The target is a bacterial sterol-binding protein, with the sequence: MTTAREKMKEIGERLAARSAEASSIGGVFRFDLQGEGGGTFLVNLRDAIGVQEGDGPAACTLRLSTGDFLDLVAGKVSGQELFFGQRLTVEGDMGLALKLQALMDLLR

The starting antibody Fv, numbered sequentially along each chain, is: VH: EVQLQESGPSLVKPSQTLSLTCSVTGVSIEHLLNNWIRKFPGNKFEYMGYINYKGKTNYNPSLKSRISFTRDTSKNQFYLKLNSVTTEDTATYYCAIGVPVIWGAGTTVTVSS VL: DVVMTQSPVSLPVSLGDQASISCRSSQSLVNSKGNSFLHWFLQKPGQSPKLLIYKVSNRESGVPDRFSGSGSGTDFTFKISRVEAEDLGVYFCFQQSKGPSTFGGGTKLEIK

Co-folded model of the target and the binder:
């Protein structure tokens, strides 16, 4: 049973290993992961490449269940599928949200 | 920076097939909706439909017998074919990605003898 | 098909005026989870359409706070609290709640 914190630690390590690719996406995503094992995480692809637990400023905020997030990272579902299914709420920069899949590709 | 560019003929004769290409840079089209929209003279838009990441197409019913969408993710391009055109198909054609979020500049196609 | 009726067709204004554009749908745009996929775009002459408001009331990044959207069901409103010269162009609403997706007929915002 993978928690958001455990998954985000893995994500931080992958971003560090692929920092040039991460910086080419750019921006700061905030993930508000709902439900058991969730939390709030900043995924910085702009200046301090990495993942930080907690709240803070972001260009694009994504709200979804922890389970849906794990499925998204695993490639079992797309961000647009979750958006139209109303399982993903986007706030802020929709242009940056288009790059969500590029971010997910880095994390696999 | 994400950019979309439509390409294809500016003049097509009635009864022919209109073929357009959308070339995308700055983001992969693979997991995004790939949309086609057209604007008729008089500023009237018609949503033509999309192709999604599973290759599923969704066409406006008014066009479904004449239209097909395809794509080539290795070239980061997606395509429109519209069969049996008439002068009523004269329009500016736009490609767009997302819901839609970013649109191309548009390409004007005139259907005329 | 859901018909989107936009009014007015032409909206002449003086700079600094408030502007209000109505978009009415022939069917409710509320889906099974209570959301409406109703968006507002601006197209300036010679330019691509630009997303301003998504899902009724959410401003896209870079869109000034003088722009706002509201409404529910079948009645939706787009407002500019103080019109500036850069706001001139054609505004249109677009729904994706009921297939096929449809646009309003457009409202030309122009100087009177």
């Amino acid at each position: 049973m993978t928690t958001a914190r455990e998954k985000m630690k893995e994500i931080g390590e992958r971003l560090a290993a692929r920092s040039a690719e991460a910086s080419s996406i750019g921006g700061v995503f905030r993930f508000d992961l709902q439900g058991e094992g969730g939390g709030t995480f900043l995924v910085n692809l702009r200046d301090a490449i990495g993942v930080q637990e907690g709240d803070g400023p972001a260009a694009c905020t994504l709200r979804l269940s922890t389970g849906d997030f794990l499925d998204l990272v695993a490639g079992k579902v797309s961000g647009q599928e979750l958006f139209f299914g109303q399982r993903l709420t986007v706030e802020g920069d929709m242009g940056l949200a288009l790059k969500l899949q590029a971010l997910m590709d880095l994390l696999r | 920076e994400v950019q979309l560019q439509e390409s294809g003929p500016s003049l097509v004769k009635p009864s022919q097939t209109l073929s357009l290409t959308c070339s995308v840079t700055g983001v992969s089209i693979e997991h995004l909706l790939n949309n086609w929209i057209r604007k008729f003279p008089g500023n009237k838009f018609e949503y033509m439909g999309y192709i999604n990441y599973k290759g599923k197409t969704n066409y406006n019913p008014s066009l479904k017998s004449r239209i097909s969408f395809t794509r080539d993710t290795s070239k980061n391009q997606f395509y429109l074919k519209l069969n049996s055109v008439t002068t009523e198909d004269t329009a500016t054609y736009y490609c767009a990605i997302g819901v839609p979020v970013i649109w191309g500049a548009g390409t004007t196609v005139t259907v005329s003898s | 098909d859901v018909v989107m009726t936009q009014s007015p067709v032409s909206l002449p204004v003086s700079l600094g005026d408030q502007a209000s554009i109505s978009c009415r749908s022939s069917q409710s745009l509320v889906n099974s989870k209570g959301n409406s996929f109703l968006h507002w775009f601006l197209q300036k002459p010679g330019q691509s359409p630009k997303l301003l408001i998504y899902k009724v009331s959410n401003r896209e990044s870079g869109v000034p706070d003088r722009f706002s959207g509201s409404g529910s069901g079948t009645d939706f409103t787009f407002k500019i609290s103080r019109v500036e010269a850069e706001d001139l162009g054609v505004y249109f609403c677009f729904q994706q709640s009921k297939g096929p997706s449809t646009f309003g007929g457009g409202t030309k915002l122009e100087i009177k």

All structures and effects described here are predicted, and none rests on a binding measurement.

Trial 1 applies heavy-chain Val101→Arg and light-chain Phe37→Trp to the starting design, the first template. The modelled interface deteriorates sharply, and no reliable complex emerges. Val101 lies against target Met94 and Leu98, and Phe37 against target Phe83, Phe84 and Gln86. Adding charge or bulk to these largely hydrophobic patches could be responsible.

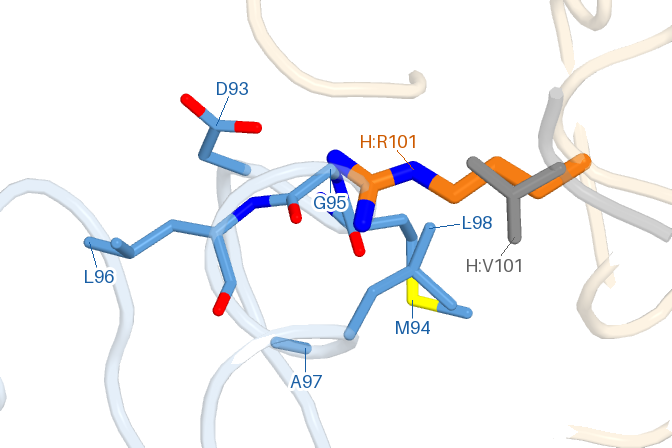
Heavy-chain Val101→Arg is overlaid on the template pose near target Met94 and Leu98, with the old side chain gray, the new one orange and target residues blue. Dashes in these pictures mark polar contacts in a single prediction; the text goes by what most predictions agree on, which may be fewer bonds.

Trial 2 pairs heavy-chain Leu33→Pro with light-chain Asn31→Arg. The modelled interface holds steady, and the template stays. Proline, lacking an amide hydrogen, loses the backbone hydrogen bond to target Gln80, and contact with target Phe84 also goes. Arg31 bonds to that phenylalanine's backbone instead of target Gln86, which gains other partners, so the changes may offset each other.

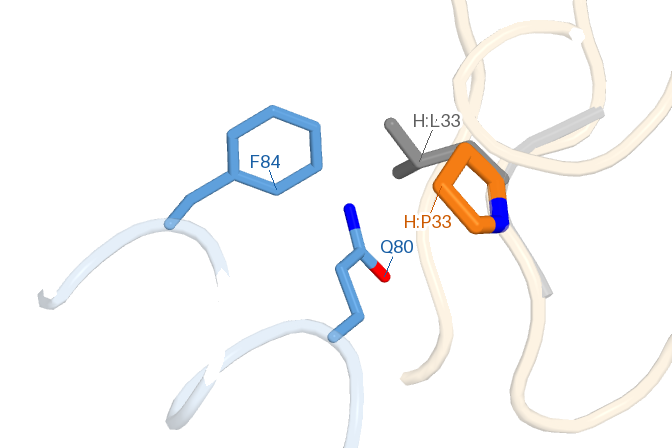
Heavy-chain Leu33→Pro is shown with target Gln80 and Phe84.

Trial 3 tests light-chain Tyr54→Asp. The modelled interface deteriorates severely, leaving the binding mode unresolved. This framework tyrosine covers target Met94 and hydrogen-bonds to the backbone of target Val90 and Gly92. Aspartate probably falls short of them while bringing negative charge near target Glu91 and Asp93.

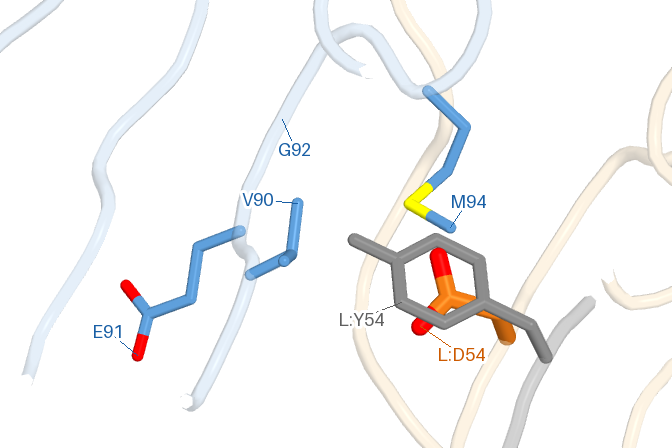
Light-chain Tyr54→Asp is shown with target Val90, Glu91, Gly92 and Met94.

Trial 4 combines heavy-chain Tyr53→Phe with light-chain Phe37→Leu and Ser61→Glu. A large deterioration follows, with no dependable model of the complex. Phe53 lacks the hydroxyl that bonds to target Glu81, Leu37 removes a ring beside target Phe83 and Phe84, and Glu61 puts an acid next to target Asp93. Any of these could contribute.

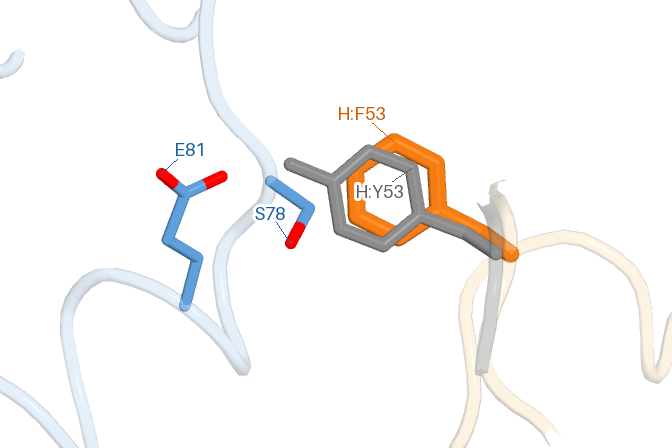
Heavy-chain Tyr53→Phe is overlaid on the template pose beside target Ser78 and Glu81.

Trial 5 introduces heavy-chain Val27→Met and Ile97→Val with light-chain Tyr54→Gln. The modelled interface is essentially unchanged, and the swaps are dropped. Met27 reaches further onto target Leu98 and Lys99, while the shorter Val97 withdraws from Leu98. Gln54 loses the bond to target Gly92 but retains target Val90 and Met94, suggesting that a neutral hydrogen-bond donor can replace tyrosine.

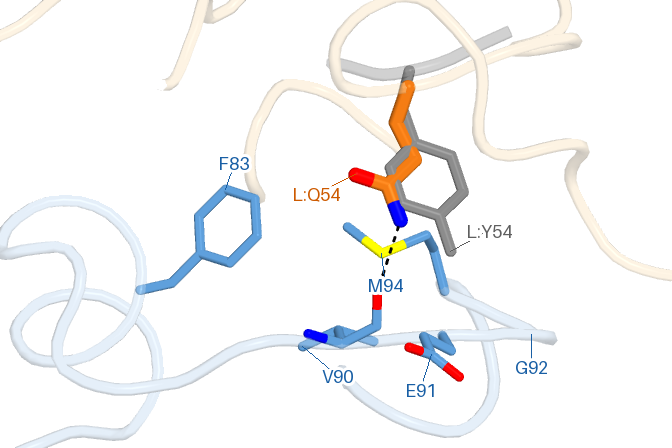
Light-chain Tyr54→Gln is shown with target Phe83, Val90, Gly92 and Met94.

Trial 6 makes heavy-chain Leu33→Phe and Val101→Asp together with light-chain Tyr54→Trp. The modelled interface deteriorates greatly, and the antibody cannot be placed with confidence. Asp101 would bring charge against target Met94 and Leu98, while the larger rings might crowd target Gln80 and Val90. Their effects cannot be separated.

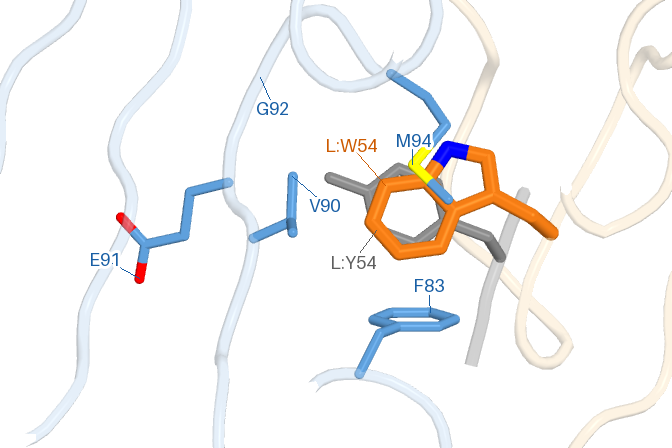
Light-chain Tyr54→Trp is shown with target Phe83, Val90, Gly92 and Met94.

Trial 7 tests light-chain Asn31→His. The modelled interface improves greatly, and this variant becomes the template. In the first light-chain loop, histidine preserves asparagine's hydrogen bond to target Gln86 and also lays its ring against that residue. Light-chain Lys55 gains a bond to Gln86 as light-chain Asn35 loses one. A closer fit around the glutamine plausibly explains the gain.

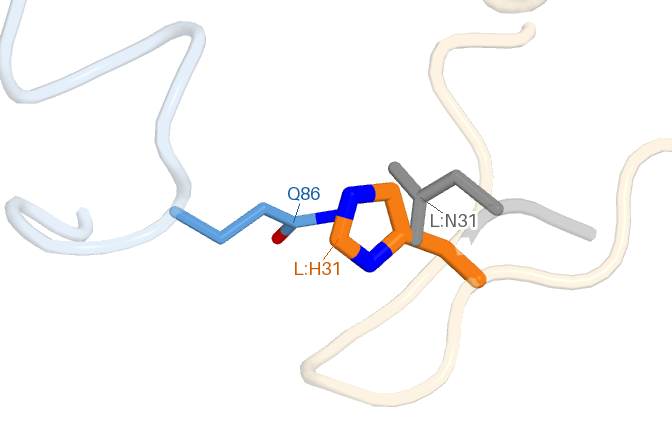
Light-chain Asn31→His is shown with target Gln86.

Trial 8 pairs heavy-chain His31→Arg with light-chain Tyr54→His. The modelled interface improves, and both swaps enter the template. Arg31 keeps contact with target Gln101 and reaches target Ser78, giving up a backbone bond to target Gln80. His54 remains against target Met94, adds target Phe83, and bonds to the backbone of target Val90 rather than Gly92. Heavy-chain Lys54 also forms a salt bridge with target Glu81, which loses its bond from heavy-chain Tyr53. Neither swap can be credited alone.

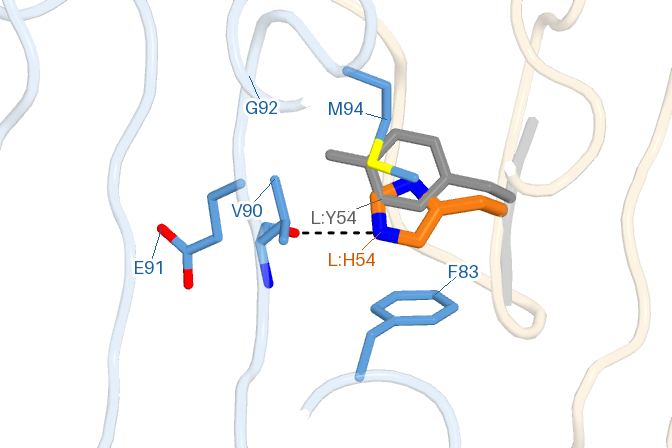
Light-chain Tyr54→His is shown with target Phe83, Val90, Gly92 and Met94.

Trial 9 makes light-chain Phe37→Leu by itself. The modelled interface deteriorates markedly. Phenylalanine spans target Phe83, Phe84 and Gln86, whereas leucine reaches only Phe84. Hydrophobicity alone therefore seems insufficient here, and the broad, flat ring probably matters.

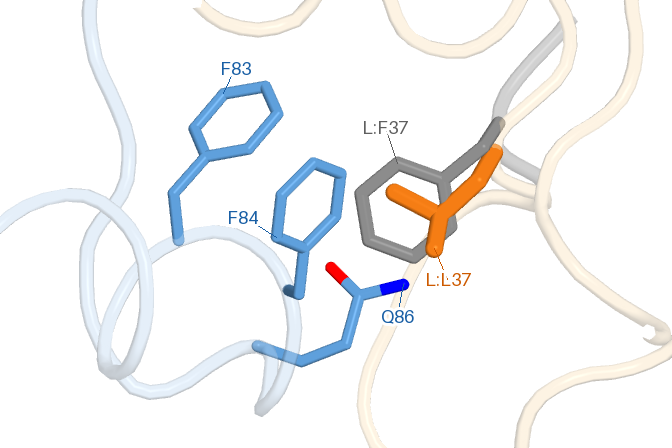
Light-chain Phe37→Leu is shown with target Phe83, Phe84 and Gln86.

Trial 10 combines heavy-chain Val99→Ile with light-chain Asn58→Val and Glu60→Gln. The modelled interface improves, making this the new template. In the third heavy-chain loop, the larger Ile99 adds target Phe84 to its contacts with target Phe83 and Met94. Val58 settles against target Glu91. Gln60 preserves the bond to the Met94 backbone while removing a negative charge near target Asp93. Fuller packing and less repulsion may both help.

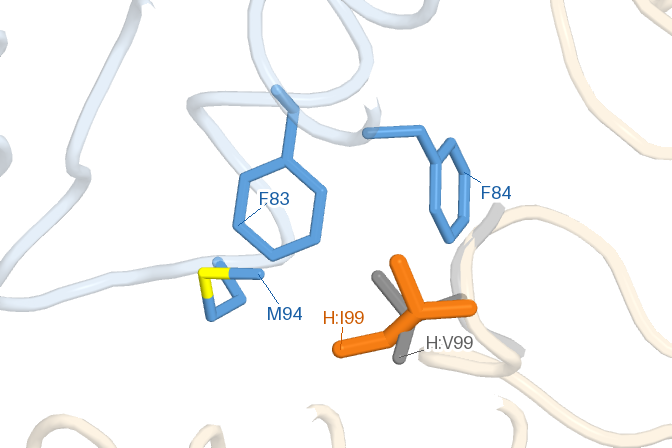
Heavy-chain Val99→Ile is shown with target Phe83, Phe84 and Met94.

Trial 11 applies heavy-chain Ile99→Val with light-chain His54→Tyr and Gln60→Asp. The modelled interface deteriorates steeply. The return to valine loses target Met94, and the return to tyrosine loses target Phe83. Asp60 still bonds to the Met94 backbone but sits close to the like-charged target Asp93. Thinner packing and repulsion are likely causes, in unknown proportion.

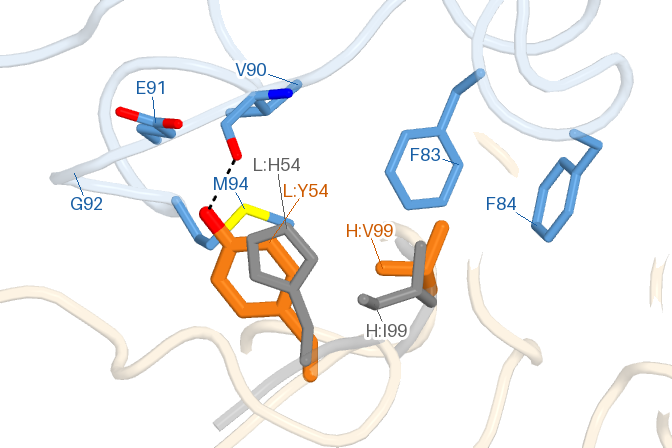
Heavy-chain Ile99→Val and light-chain His54→Tyr are shown with target Phe83, Phe84, Val90 and Met94.

Trial 12 introduces heavy-chain Ile99→Thr with light-chain Lys55→Gly and Ser61→Arg. The deterioration is severe, and no credible bound arrangement is found. Threonine adds polarity among target Phe83, Phe84 and Met94, and glycine removes the side chain that touches Phe83 and bonds to target Gln86. Arg61 might complement target Asp93, but any benefit is hidden in this combination.

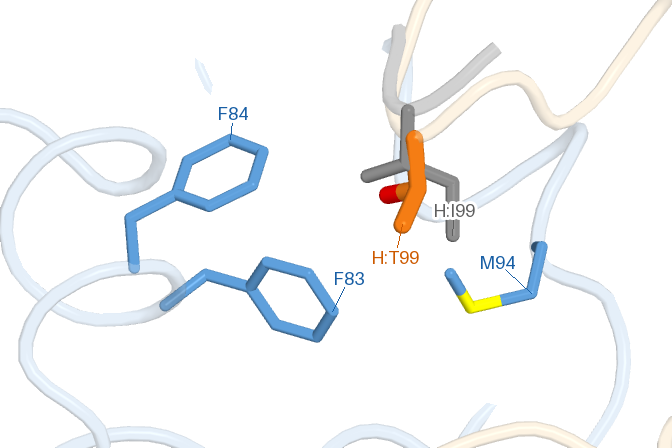
Heavy-chain Ile99→Thr is shown with target Phe83, Phe84 and Met94.

Trial 13 pairs light-chain Gly34→Ala and Phe37→Tyr. The modelled interface deteriorates. Ala34 moves into contact with target Gln86, while Tyr37 keeps the ring contacts and adds hydrogen bonds to the backbone of target Phe83, Phe84 and Gln86. These added contacts do not explain the result, although burying a hydroxyl or losing glycine's flexibility could carry a cost.

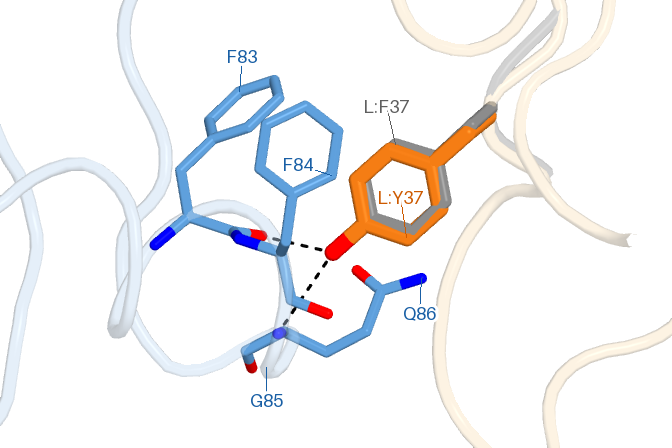
Light-chain Phe37→Tyr is shown with target Phe83, Phe84, Gly85 and Gln86.

Trial 14 makes heavy-chain Ile97→Leu and Ile99→Thr. The result is a plain deterioration of the modelled interface. The differently branched Leu97 only grazes target Leu98, which also loses heavy-chain Val27. Thr99 retains target Phe83 and Phe84 but no longer reaches target Met94. Reduced hydrophobic coverage is the likely reason.

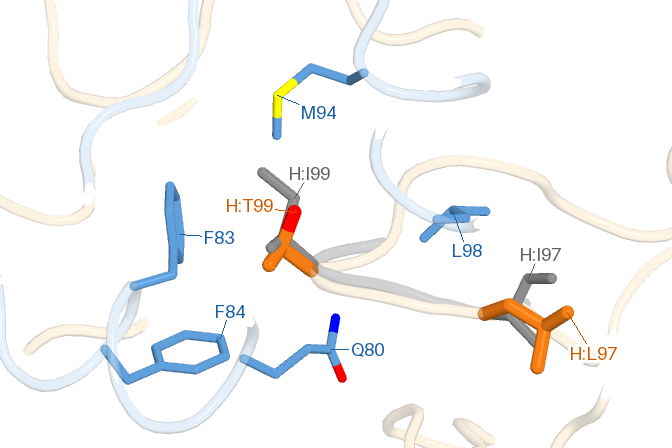
Heavy-chain Ile97→Leu and Ile99→Thr are shown with target Phe83, Phe84, Met94 and Leu98.

Trial 15 tests heavy-chain Leu33→Ser. The modelled interface stays level, and the template keeps leucine. Serine preserves the backbone bond to target Gln80 and adds one through its hydroxyl. This may offset the loss of contact with target Phe84 and of the salt bridge between heavy-chain Lys54 and target Glu81.

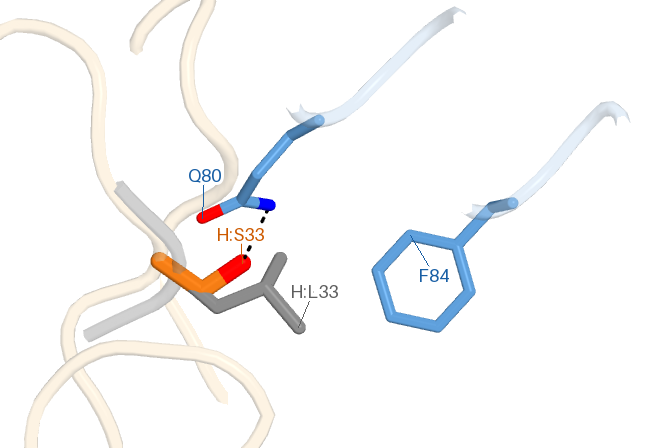
Heavy-chain Leu33→Ser is shown with target Gln80 and Phe84.

Trial 16 combines light-chain Gly34→His and Gln60→Ser. The modelled interface deteriorates. His34 meets target Gln86, while light-chain Lys33 loses that contact. The short Ser60 gives up both the hydrogen bond and the close packing with target Met94, which also slips away from heavy-chain Ile99. Either swap could be responsible.

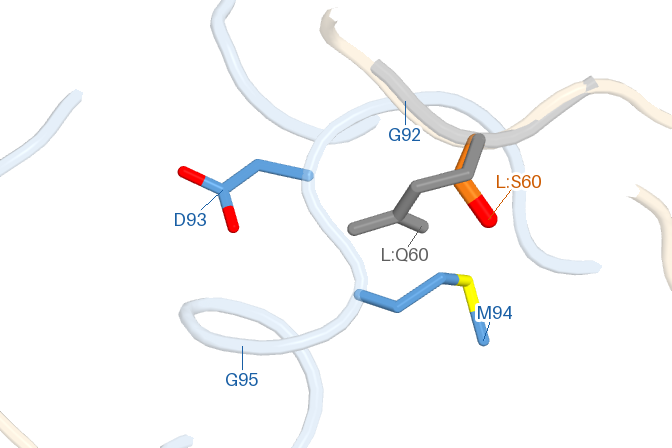
Light-chain Gln60→Ser is shown with target Gly92, Asp93, Met94 and Gly95.

Trial 17 applies heavy-chain Ile97→Leu and Gly98→Ala with light-chain Phe37→Met. The modelled interface deteriorates sharply, with no trustworthy placement of the antibody. Met37 removes the ring facing target Phe83 and Phe84, and the heavy-chain swaps reshape the loop beside target Leu98. The ring loss is a plausible contributor, given trial 9.

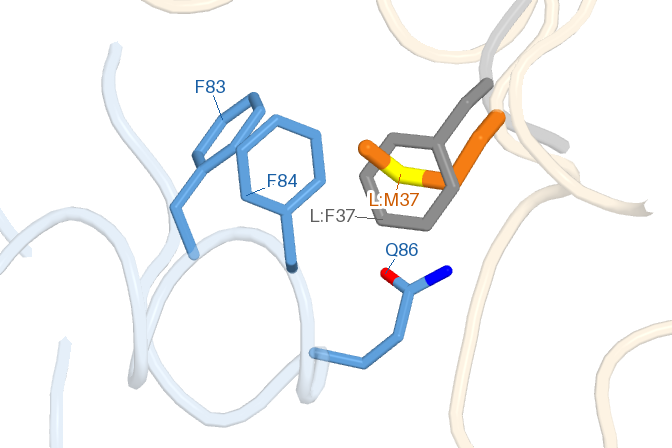
Light-chain Phe37→Met is shown with target Phe83, Phe84 and Gln86.

The best design overall is the template from trial 10, whose modelled interface is confidently predicted and greatly improved over the start. It carries heavy-chain His31→Arg and Val99→Ile, and light-chain Asn31→His, Tyr54→His, Asn58→Val and Glu60→Gln.

Its sequence is: VH: EVQLQESGPSLVKPSQTLSLTCSVTGVSIERLLNNWIRKFPGNKFEYMGYINYKGKTNYNPSLKSRISFTRDTSKNQFYLKLNSVTTEDTATYYCAIGIPVIWGAGTTVTVSS VL: DVVMTQSPVSLPVSLGDQASISCRSSQSLVHSKGNSFLHWFLQKPGQSPKLLIHKVSVRQSGVPDRFSGSGSGTDFTFKISRVEAEDLGVYFCFQQSKGPSTFGGGTKLEIK

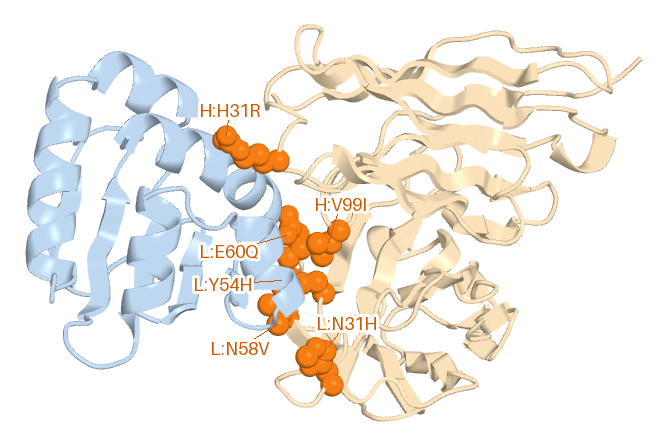
The whole final complex is shown with the target pale blue, the binder pale orange and side chains that differ from the start as orange spheres.

The predictions favor close hydrophobic coverage of target Phe83, Phe84, Met94 and Leu98, supplied by heavy-chain Ile97, Ile99 and Val101 and light-chain Phe37. Around this patch, they favor neutral side chains that can both pack and hydrogen-bond: light-chain His31 at target Gln86, light-chain His54 at the target Val90 backbone, and light-chain Gln60 at the target Met94 backbone. Of these, only His31 shows its benefit in isolation. Heavy-chain position 33 appears more permissive, accepting leucine or serine.

The clearest swaps to avoid are leucine at light-chain position 37 and aspartate at light-chain position 54. Evidence from combined swaps also argues against charge at heavy-chain position 101, threonine at heavy-chain position 99, replacing light-chain Gly34, and acidic side chains near target Asp93.